Engineer: Which surface of the target does the binder cover? The target is an HTH asnC-type domain-containing protein from Acidiplasma aeolicum, and the binder is a 63-residue minibinder.

Target: MWEDILSGVLDETDIKILNLLLENGRMSDKSIGDLLKMSKSAIRARRLRLQENGYIKFIGLLVLQNLNLTYIDLLIKIKGSVNHNYIDELFDFIENNDHIYEITEYVGDYDFLIRIFDKNLLKVKRDVYNVIHKFDIIEKYKIMIAAKSHKAWGIKLS

Starting binder: MKELIKKVEKLLKELGLDYEFDEKNNSFTVPASQVTELSWDKINEYPVAIIEYEKGLITFELR

The two are predicted to dock like this:
């Protein structure tokens, strides 16, 4: 799959490295080199460039539902007359709020999807209220409670 | 559900909120200007599954 999709975007060696890391993000440069018959240093150089270009990131992901944490998806539409400086303030607030797990900008009826989590439903709904009323820039919004995530970030969760 | 609707309706009256009930969706629509942090918290103690806002109105849909 990735060979077909990424052909012409990344070279064949980088695609092979990515395939191994997508299966096991903790695989060492030595182990990858052994599998691909390349030196540890050659793998390291390629991996670092892939990271610097932002094509791959190595993070620990919390599976929120397995920790009995609750999350809500908040869709918002920003008022058409809002100054871009206020939008930057909203982004700074959202990016610094540890309860906000994801934000995605959309083209369409809503401008952003924001995923907010907390230890229980009442707390997360309160967090949403505070986000909405922190800034008087929202034209409309919709809140949907997450019941169960079956697949996220390309990973089956259920 | 009918008991839940009655309880929420009583709460909205006690809070002094204007509302319109939609039987098709089991939802209450309230002027956003009347909703405070306190009334938001109290309404959300009930099983509100969807909350929408548009044109000055907040709709709380029960499941």
């Amino acid at each position: 799959m990735w060979e077909d999709i990424l052909s012409g975007v990344l070279d064949e060696t980088d695609i092979k490295i990515l395939n191994l890391l997508l299966e096991n993000g903790r695989m060492s440069d030595k182990s990858i080199g052994d599998l691909l018959k390349m030196s540890k240093s050659a793998i390291r150089a390629r991996r670092l460039r892939l990271q610097e270009n932002g094509y791959i990131k190595f993070i620990g992901l919390l599976v929120l539902q397995n920790l009995n944490l609750t999350y809500i998806d908040l869709l918002i539409k920003i008022k058409g007359s809002v100054n871009h400086n206020y939008i930057d303030e909203l982004f700074d607030f959202i990016e610094n709020n540890d309860h906000i797990y994801e934000i995605t900008e959309y083209v369409g009826d809503y401008d952003f999807l924001i995923r907010i989590f907390d230890k229980n439903l009442l707390k997360v709904k309160r967090d949403v209220y505070n986000v909405i009323h922190k800034f008087d820039i929202i034209e409309k919004y919709k809140i949907m409670i997450a019941a169960k995530s079956h697949k996220a970030w390309g990973i089956k969760l259920s | 559900m009918k008991e839940l609707i009655k309880k929420v309706e009583k709460l909205l009256k006690e809070l002094g909120l204007d509302y319109e009930f939609d039987e098709k969706n089991n939802s209450f629509t309230v002027p956003a200007s009347q909703v405070t942090e306190l009334s938001w918290d109290k309404i959300n103690e009930y099983p509100v599954a969807i909350i929408e806002y548009e044109k000055g109105l907040i709709t709380f849909e029960l499941r």

Analyst: It covers a helix and a neighbouring strand. The binder's second helix faces target Leu122, Lys125, Arg126 and Tyr129, while its third strand pairs with the target's strand at Tyr141 and Ile143. All structures and effects here are computed, and none has been confirmed by experiment.

Engineer: What does E45Y do, in the binder's second helix?

Analyst: Predicted affinity holds about level. Glu45 rests against target Leu122, whereas tyrosine only grazes it, so the ring seems to add little. The starting sequence remains the working design.

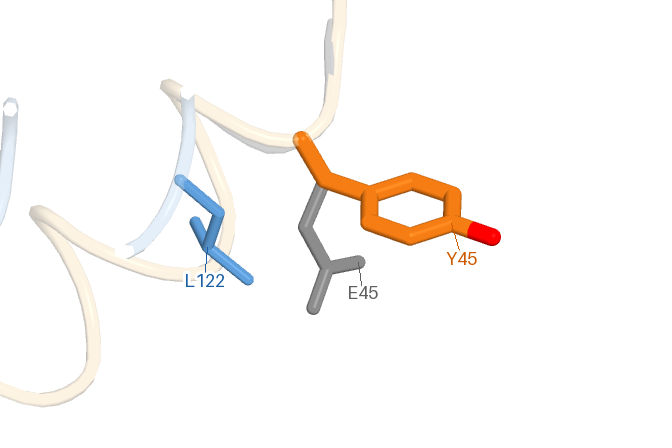
E45Y beside target Leu122, with the old side chain in gray, the new one in orange and the target in blue. Here and below, any dashes link polar atoms that lie close in one sampled model; the text follows the consensus of the predictions, so the two can differ.

Engineer: And W40V, in the same helix?

Analyst: Predicted affinity falls, and the replacement is dropped. Trp40 hydrogen-bonds to the backbone of target Lys125 and lies against Tyr129 and Ile143. The variant has no reliable placement, plausibly because valine lacks both the indole's reach and its hydrogen-bond donor.

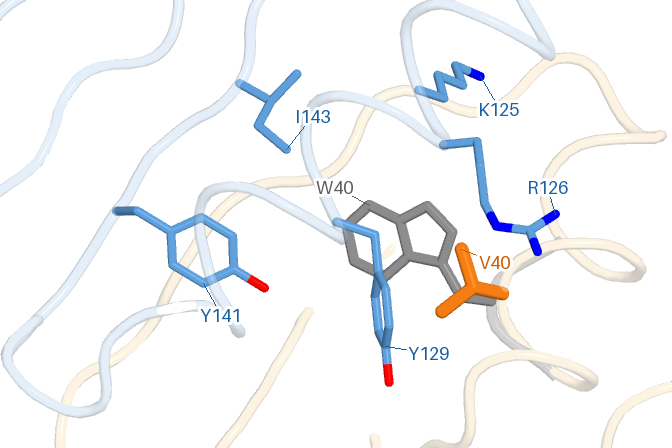
W40V overlaid on the earlier complex, with target Lys125, Tyr129 and Ile143.

Engineer: What about I50T, in the third strand?

Analyst: Predicted affinity rises, so Thr50 enters the working design. Isoleucine brushes target Lys142 and Ile143, and threonine brushes only Ile143. These faint contacts don't explain the gain.

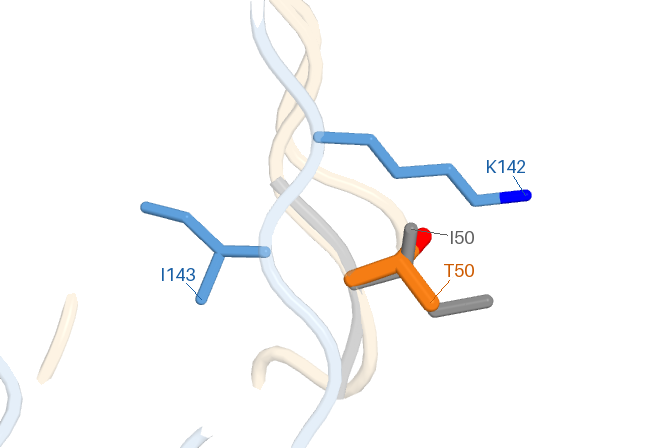
I50T near target Lys142 and Ile143.

Engineer: How does D41V/V48I/A49E/I51L fare?

Analyst: Predicted affinity falls sharply, with no dependable binding mode, and the set is discarded. Valine cannot keep Asp41's salt bridge to target Arg126. Glutamate brings charge near target Ile143 and Ile145, while the other replacements alter Val48, whose backbone bonds to Lys125, and Ile51, which pairs with Ile143. Any could contribute.

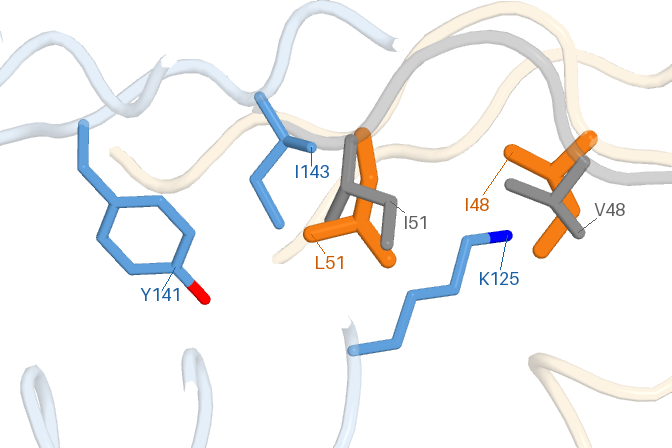
I51L and V48I with target Lys125, Tyr141 and Ile143.

Engineer: What happens with Y53F, further along the third strand?

Analyst: It lowers predicted affinity, so Tyr53 stays. Both rings lie along target Glu139, Lys140 and Tyr141, and both residues pair with Tyr141's backbone. The hydroxyl apparently helps, though the contacts don't show how.

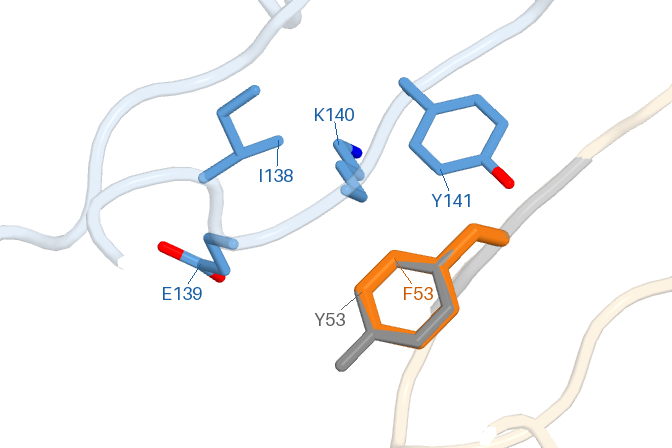
Y53F beside target Glu139, Lys140 and Tyr141.

Engineer: And E45D/E52R?

Analyst: Predicted affinity falls steeply, and neither is kept. The complex is too uncertain to read, but the working design has Glu45 just reaching target Leu122 and Glu52 salt-bridged to Lys142. Arginine facing that lysine could be repulsive, although the shortening at 45 may also matter.

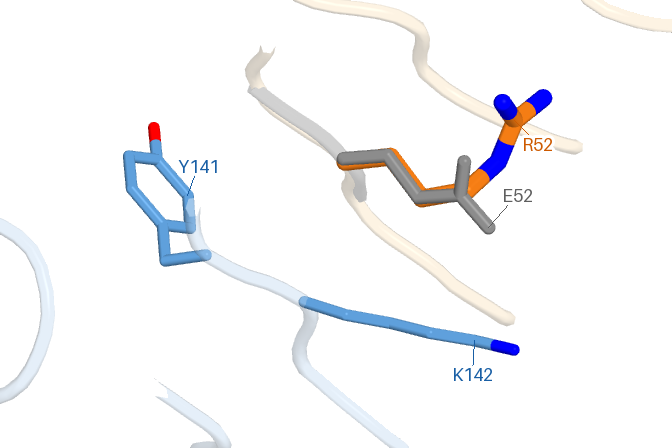
E52R near target Tyr141 and Lys142.

Engineer: What does W40Y/Y53H give?

Analyst: A large fall in predicted affinity, with no credible docking, so both are rejected. Each ring shrinks: binder Trp40 spans target Lys125, Tyr129 and Ile143, and Tyr53 covers Glu139 through Tyr141. The smaller aromatics may fill these sites poorly, but their effects can't be separated.

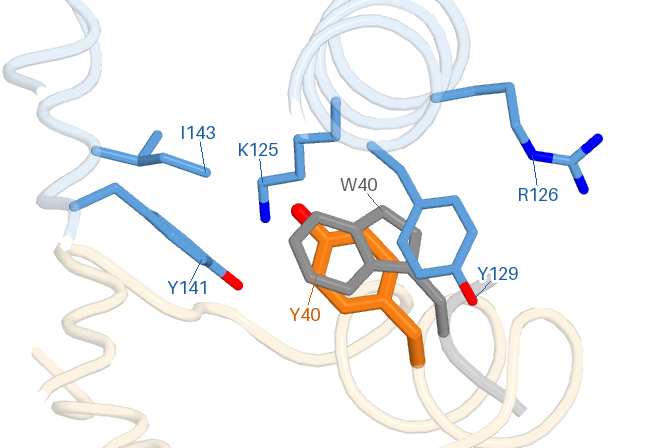
W40Y among target Lys125, Tyr129 and Ile143.

Engineer: How about E37M/I51V/Y53T/E54D?

Analyst: Predicted affinity falls a long way, and the working design stands. Glu37 lies against target Tyr129, while Ile51, Tyr53 and Glu54 meet Ile143, Tyr141 and Lys140 respectively. Shrinking those strand residues probably removes useful surface, but with no trustworthy arrangement of the complex, that remains a guess.

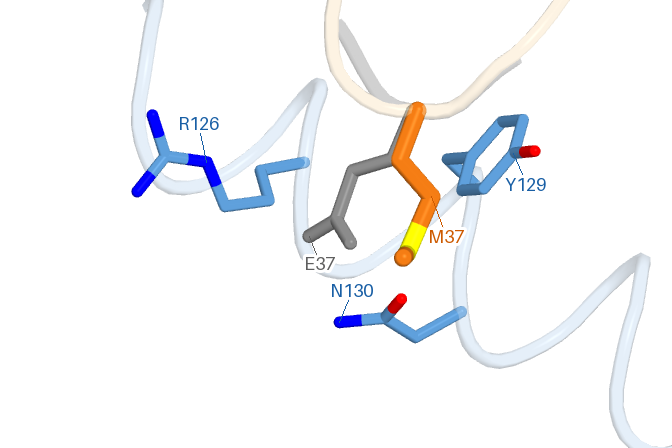
E37M overlaid on the earlier complex, near target Arg126, Tyr129 and Asn130.

Engineer: What does N44V do, in the second helix?

Analyst: Predicted affinity rises, and Val44 is carried forward. Asparagine's side chain hydrogen-bonds to target Lys125. Valine stays against that lysine and bonds to it through the binder's backbone instead. Binder Tyr46 also gains a backbone bond to Lys125, and Glu45 a salt bridge to Arg126. A compact nonpolar side chain may let the lysine settle against the end of the helix.

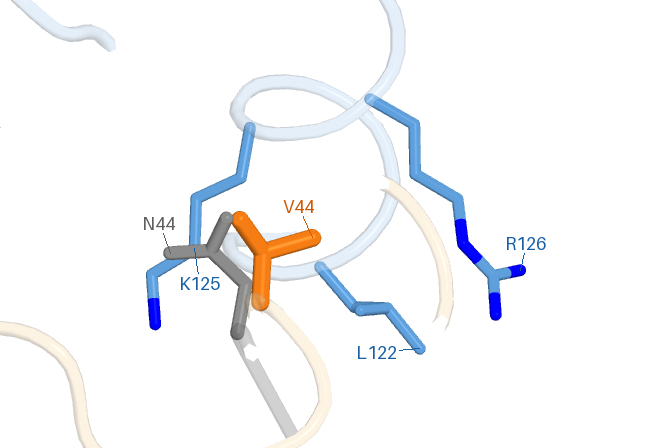
N44V with target Leu122, Lys125 and Arg126.

Engineer: And E37K/E45A, in that same helix?

Analyst: The pair raises predicted affinity and joins the working design. Lys37 keeps glutamate's contacts with target Tyr129 and adds a hydrogen bond to Arg126's backbone, while binder Asp41 gains a backbone bond to Arg126. Ala45 gives up its salt bridge and most contact with Leu122. The new bonds may outweigh that loss, though neither replacement is isolated.

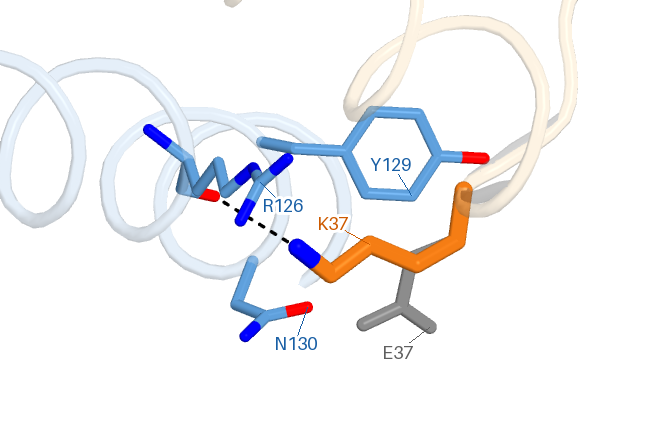
E37K beside target Arg126, Tyr129 and Asn130.

Engineer: What comes of D41E?

Analyst: Predicted affinity falls, so Asp41 is retained. Glutamate still touches target Arg126, but the bond from position 41's backbone disappears, as does binder Lys37's bond to that arginine's backbone. With the charge unchanged, the extra length seems to disturb the fit.

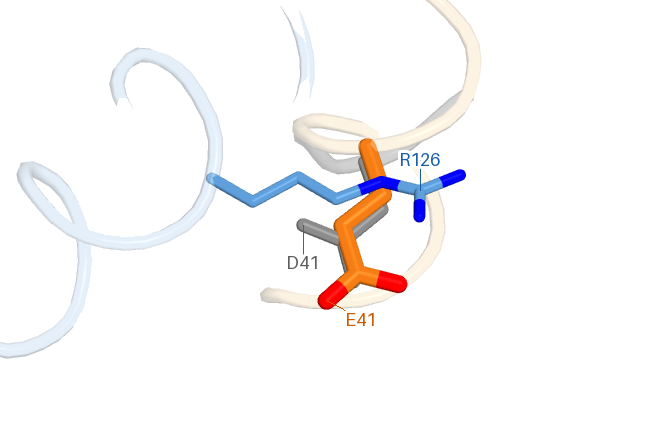
D41E next to target Arg126.

Engineer: How does E52D/I58V do?

Analyst: Predicted affinity falls heavily, no convincing complex emerges, and both are set aside. Glu52 lies along target Lys142 and salt-bridges it, while Ile58, in the fourth strand, only skims Tyr141. Aspartate suits β-strands poorly and could weaken the pairing, but Val58 may share the responsibility.

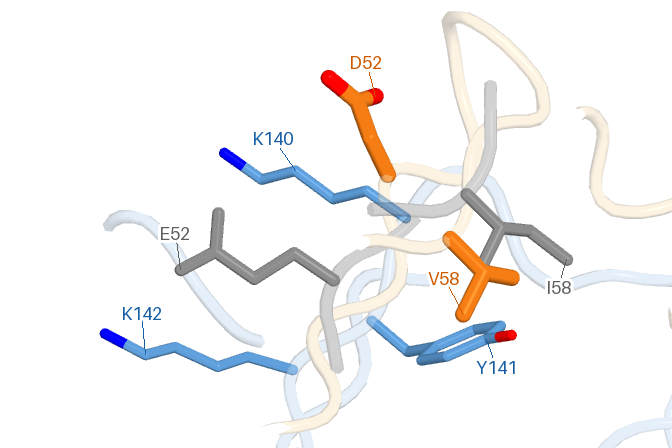
E52D and I58V overlaid on the earlier complex, with target Lys140, Tyr141 and Lys142.

Engineer: And W40Y/D41E/V48I/Y53H?

Analyst: There is a large fall in predicted affinity, and none is adopted. Tyr40 keeps the bond to target Lys125 but loses Val128 and Ile143. His53 keeps Tyr141 but loses Glu139 and Lys140. Glu41 repeats its earlier losses at Arg126, and position 48 stays peripheral. Binder Glu54 gains a salt bridge to Lys140 as Glu52 loses its own. The reduced aromatic coverage probably adds to Glu41's cost.

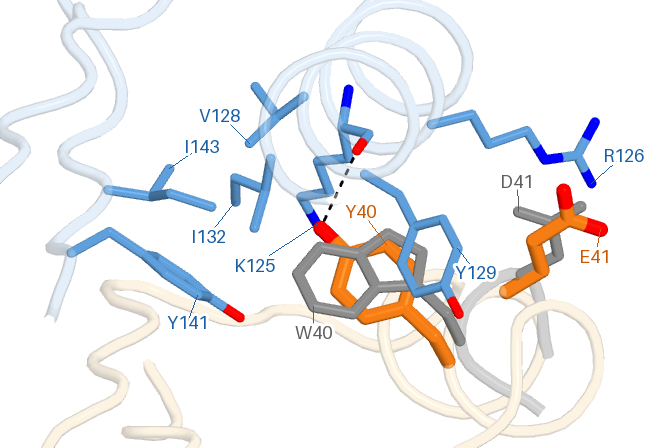
W40Y and D41E with target Lys125, Arg126, Val128, Tyr129 and Ile143.

Engineer: What about V44Q?

Analyst: Predicted affinity falls markedly, so Val44 remains. Valine nestles against target Lys125, whereas the glutamine variant cannot be placed with confidence. Since asparagine also trails valine, this spot seems to prefer a compact nonpolar group to an amide.

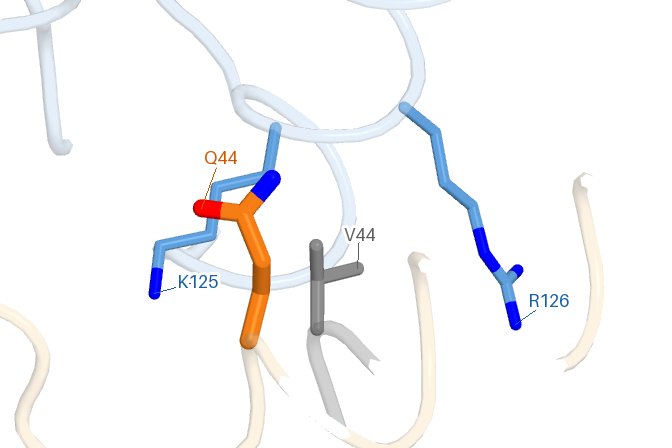
V44Q near target Lys125 and Arg126.

Engineer: What does L38S do, in the second helix?

Analyst: Predicted affinity rises, and the working design takes Ser38. Neither residue touches the target consistently, so contacts offer no explanation. The effect may be indirect, through the binder's own shape.

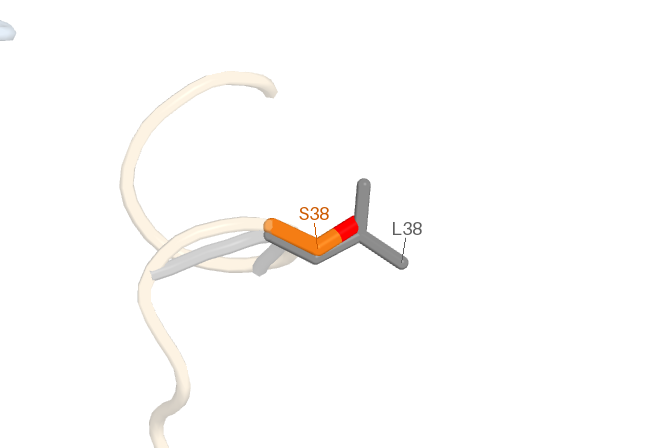
L38S, with no target residue close enough to draw.

Engineer: And E52T, in the third strand?

Analyst: Predicted affinity is essentially unchanged, and Glu52 stays. Threonine loses the salt bridge but still lies against target Lys142, which binder Thr50 now touches too. The bridge appears dispensable, perhaps because threonine suits a strand well.

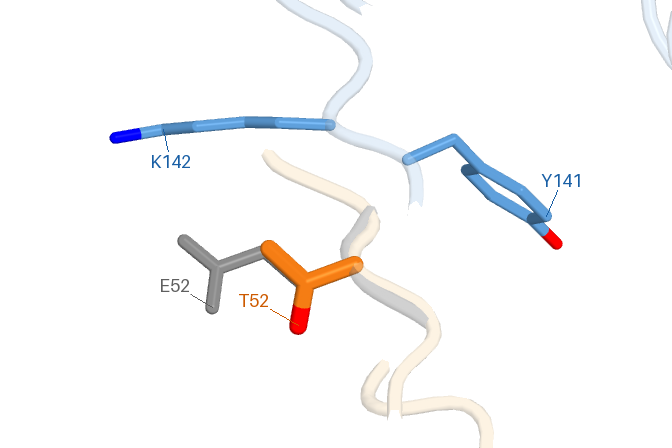
E52T with target Tyr141 and Lys142.

Engineer: How does Y53D fare?

Analyst: Predicted affinity falls drastically, the placement becomes unreliable, and Tyr53 is kept. Aspartate removes the ring that covers target Glu139 through Tyr141 and puts a negative charge near Glu139. Both effects could be costly.

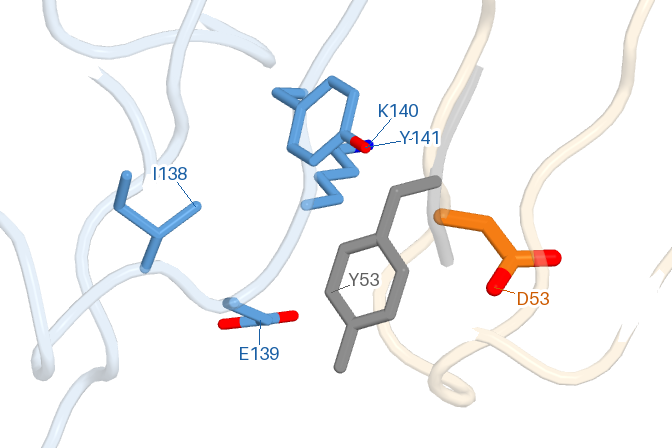
Y53D overlaid on the earlier complex, beside target Glu139, Lys140 and Tyr141.

Engineer: What happens with A45E/E52T/I58V/L62F?

Analyst: Predicted affinity rises, and this becomes the working design. Glu45 regains contact with target Leu122 and the salt bridge to Arg126. Thr52 lies against Lys142 without a bridge, Val58 skims Tyr141 as isoleucine does, and position 62 still has no lasting target contact. Thr52 alone is neutral, so Glu45 is a plausible contributor, but the fourth-strand replacements could matter too.

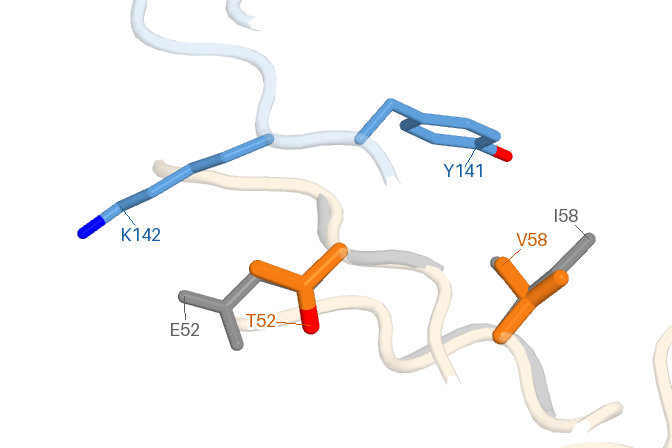
E52T and I58V near target Tyr141 and Lys142.

Engineer: And D41L/E45R/A49M/E54D?

Analyst: Predicted affinity falls substantially, and the set is left behind. Leu41 touches target Arg126 without the backbone bond, and Arg45 keeps Leu122 but loses the salt bridge. Met49 remains marginal, and Asp54 still meets Lys140. Binder Lys37 switches its bond from Arg126 to Asn130, while Trp40 loses Val128 and touches Lys125 without bonding to it. Replacing the acids around Arg126 probably unsettles the helix's fit, though no single replacement is isolated.

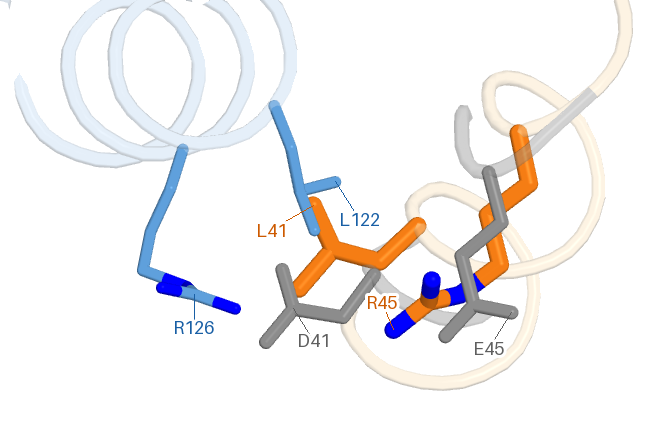
E45R and D41L with target Leu122 and Arg126.

Engineer: Which design comes out best overall?

Analyst: The one carrying E37K/L38S/N44V/I50T/E52T/I58V/L62F, with position 45 back to glutamate. Its predicted affinity is far above the start's, and its modelled interface is confident. Here Thr50 also hydrogen-bonds to the backbone of target Ile143.

Its sequence is: MKELIKKVEKLLKELGLDYEFDEKNNSFTVPASQVTKSSWDKIVEYPVATITYEKGLVTFEFR

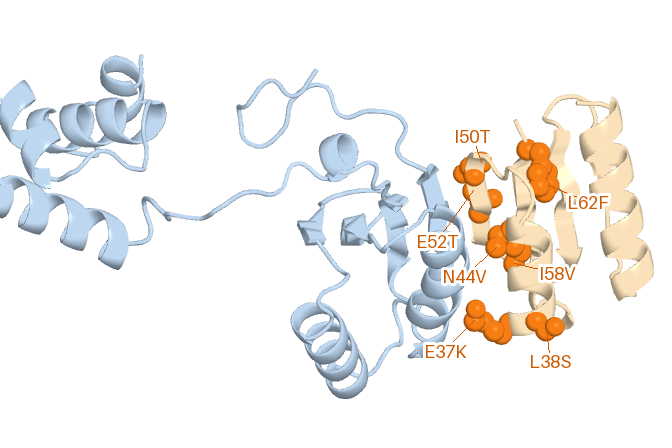
The final complex, with the target pale blue, the binder pale orange and side chains that differ from the start as orange spheres.

Engineer: So what does this target want from a binder?

Analyst: Against the target's helix, the predictions favor tryptophan at binder position 40, reaching Lys125, Val128, Tyr129 and Ile143, and compact, nonpolar valine at 44 beside Lys125. Around target Arg126 they favor short, acidic Asp41, with Lys37 and Glu45 supported only in combinations.

Along the target's strand, they favor backbone pairing through binder Ile51 and Tyr53, with the tyrosine's ring and hydroxyl intact, and threonine at 50. Position 52 accepts glutamate or threonine, and Glu54 lies against target Lys140. Ser38 helps the prediction without steady contact.

The predictions argue against smaller side chains at 40 or 53, a longer acid at 41 and amides at 44. Arginine at 45 or 52 and aspartate at 52 also look unfavorable, though they appear only alongside other replacements.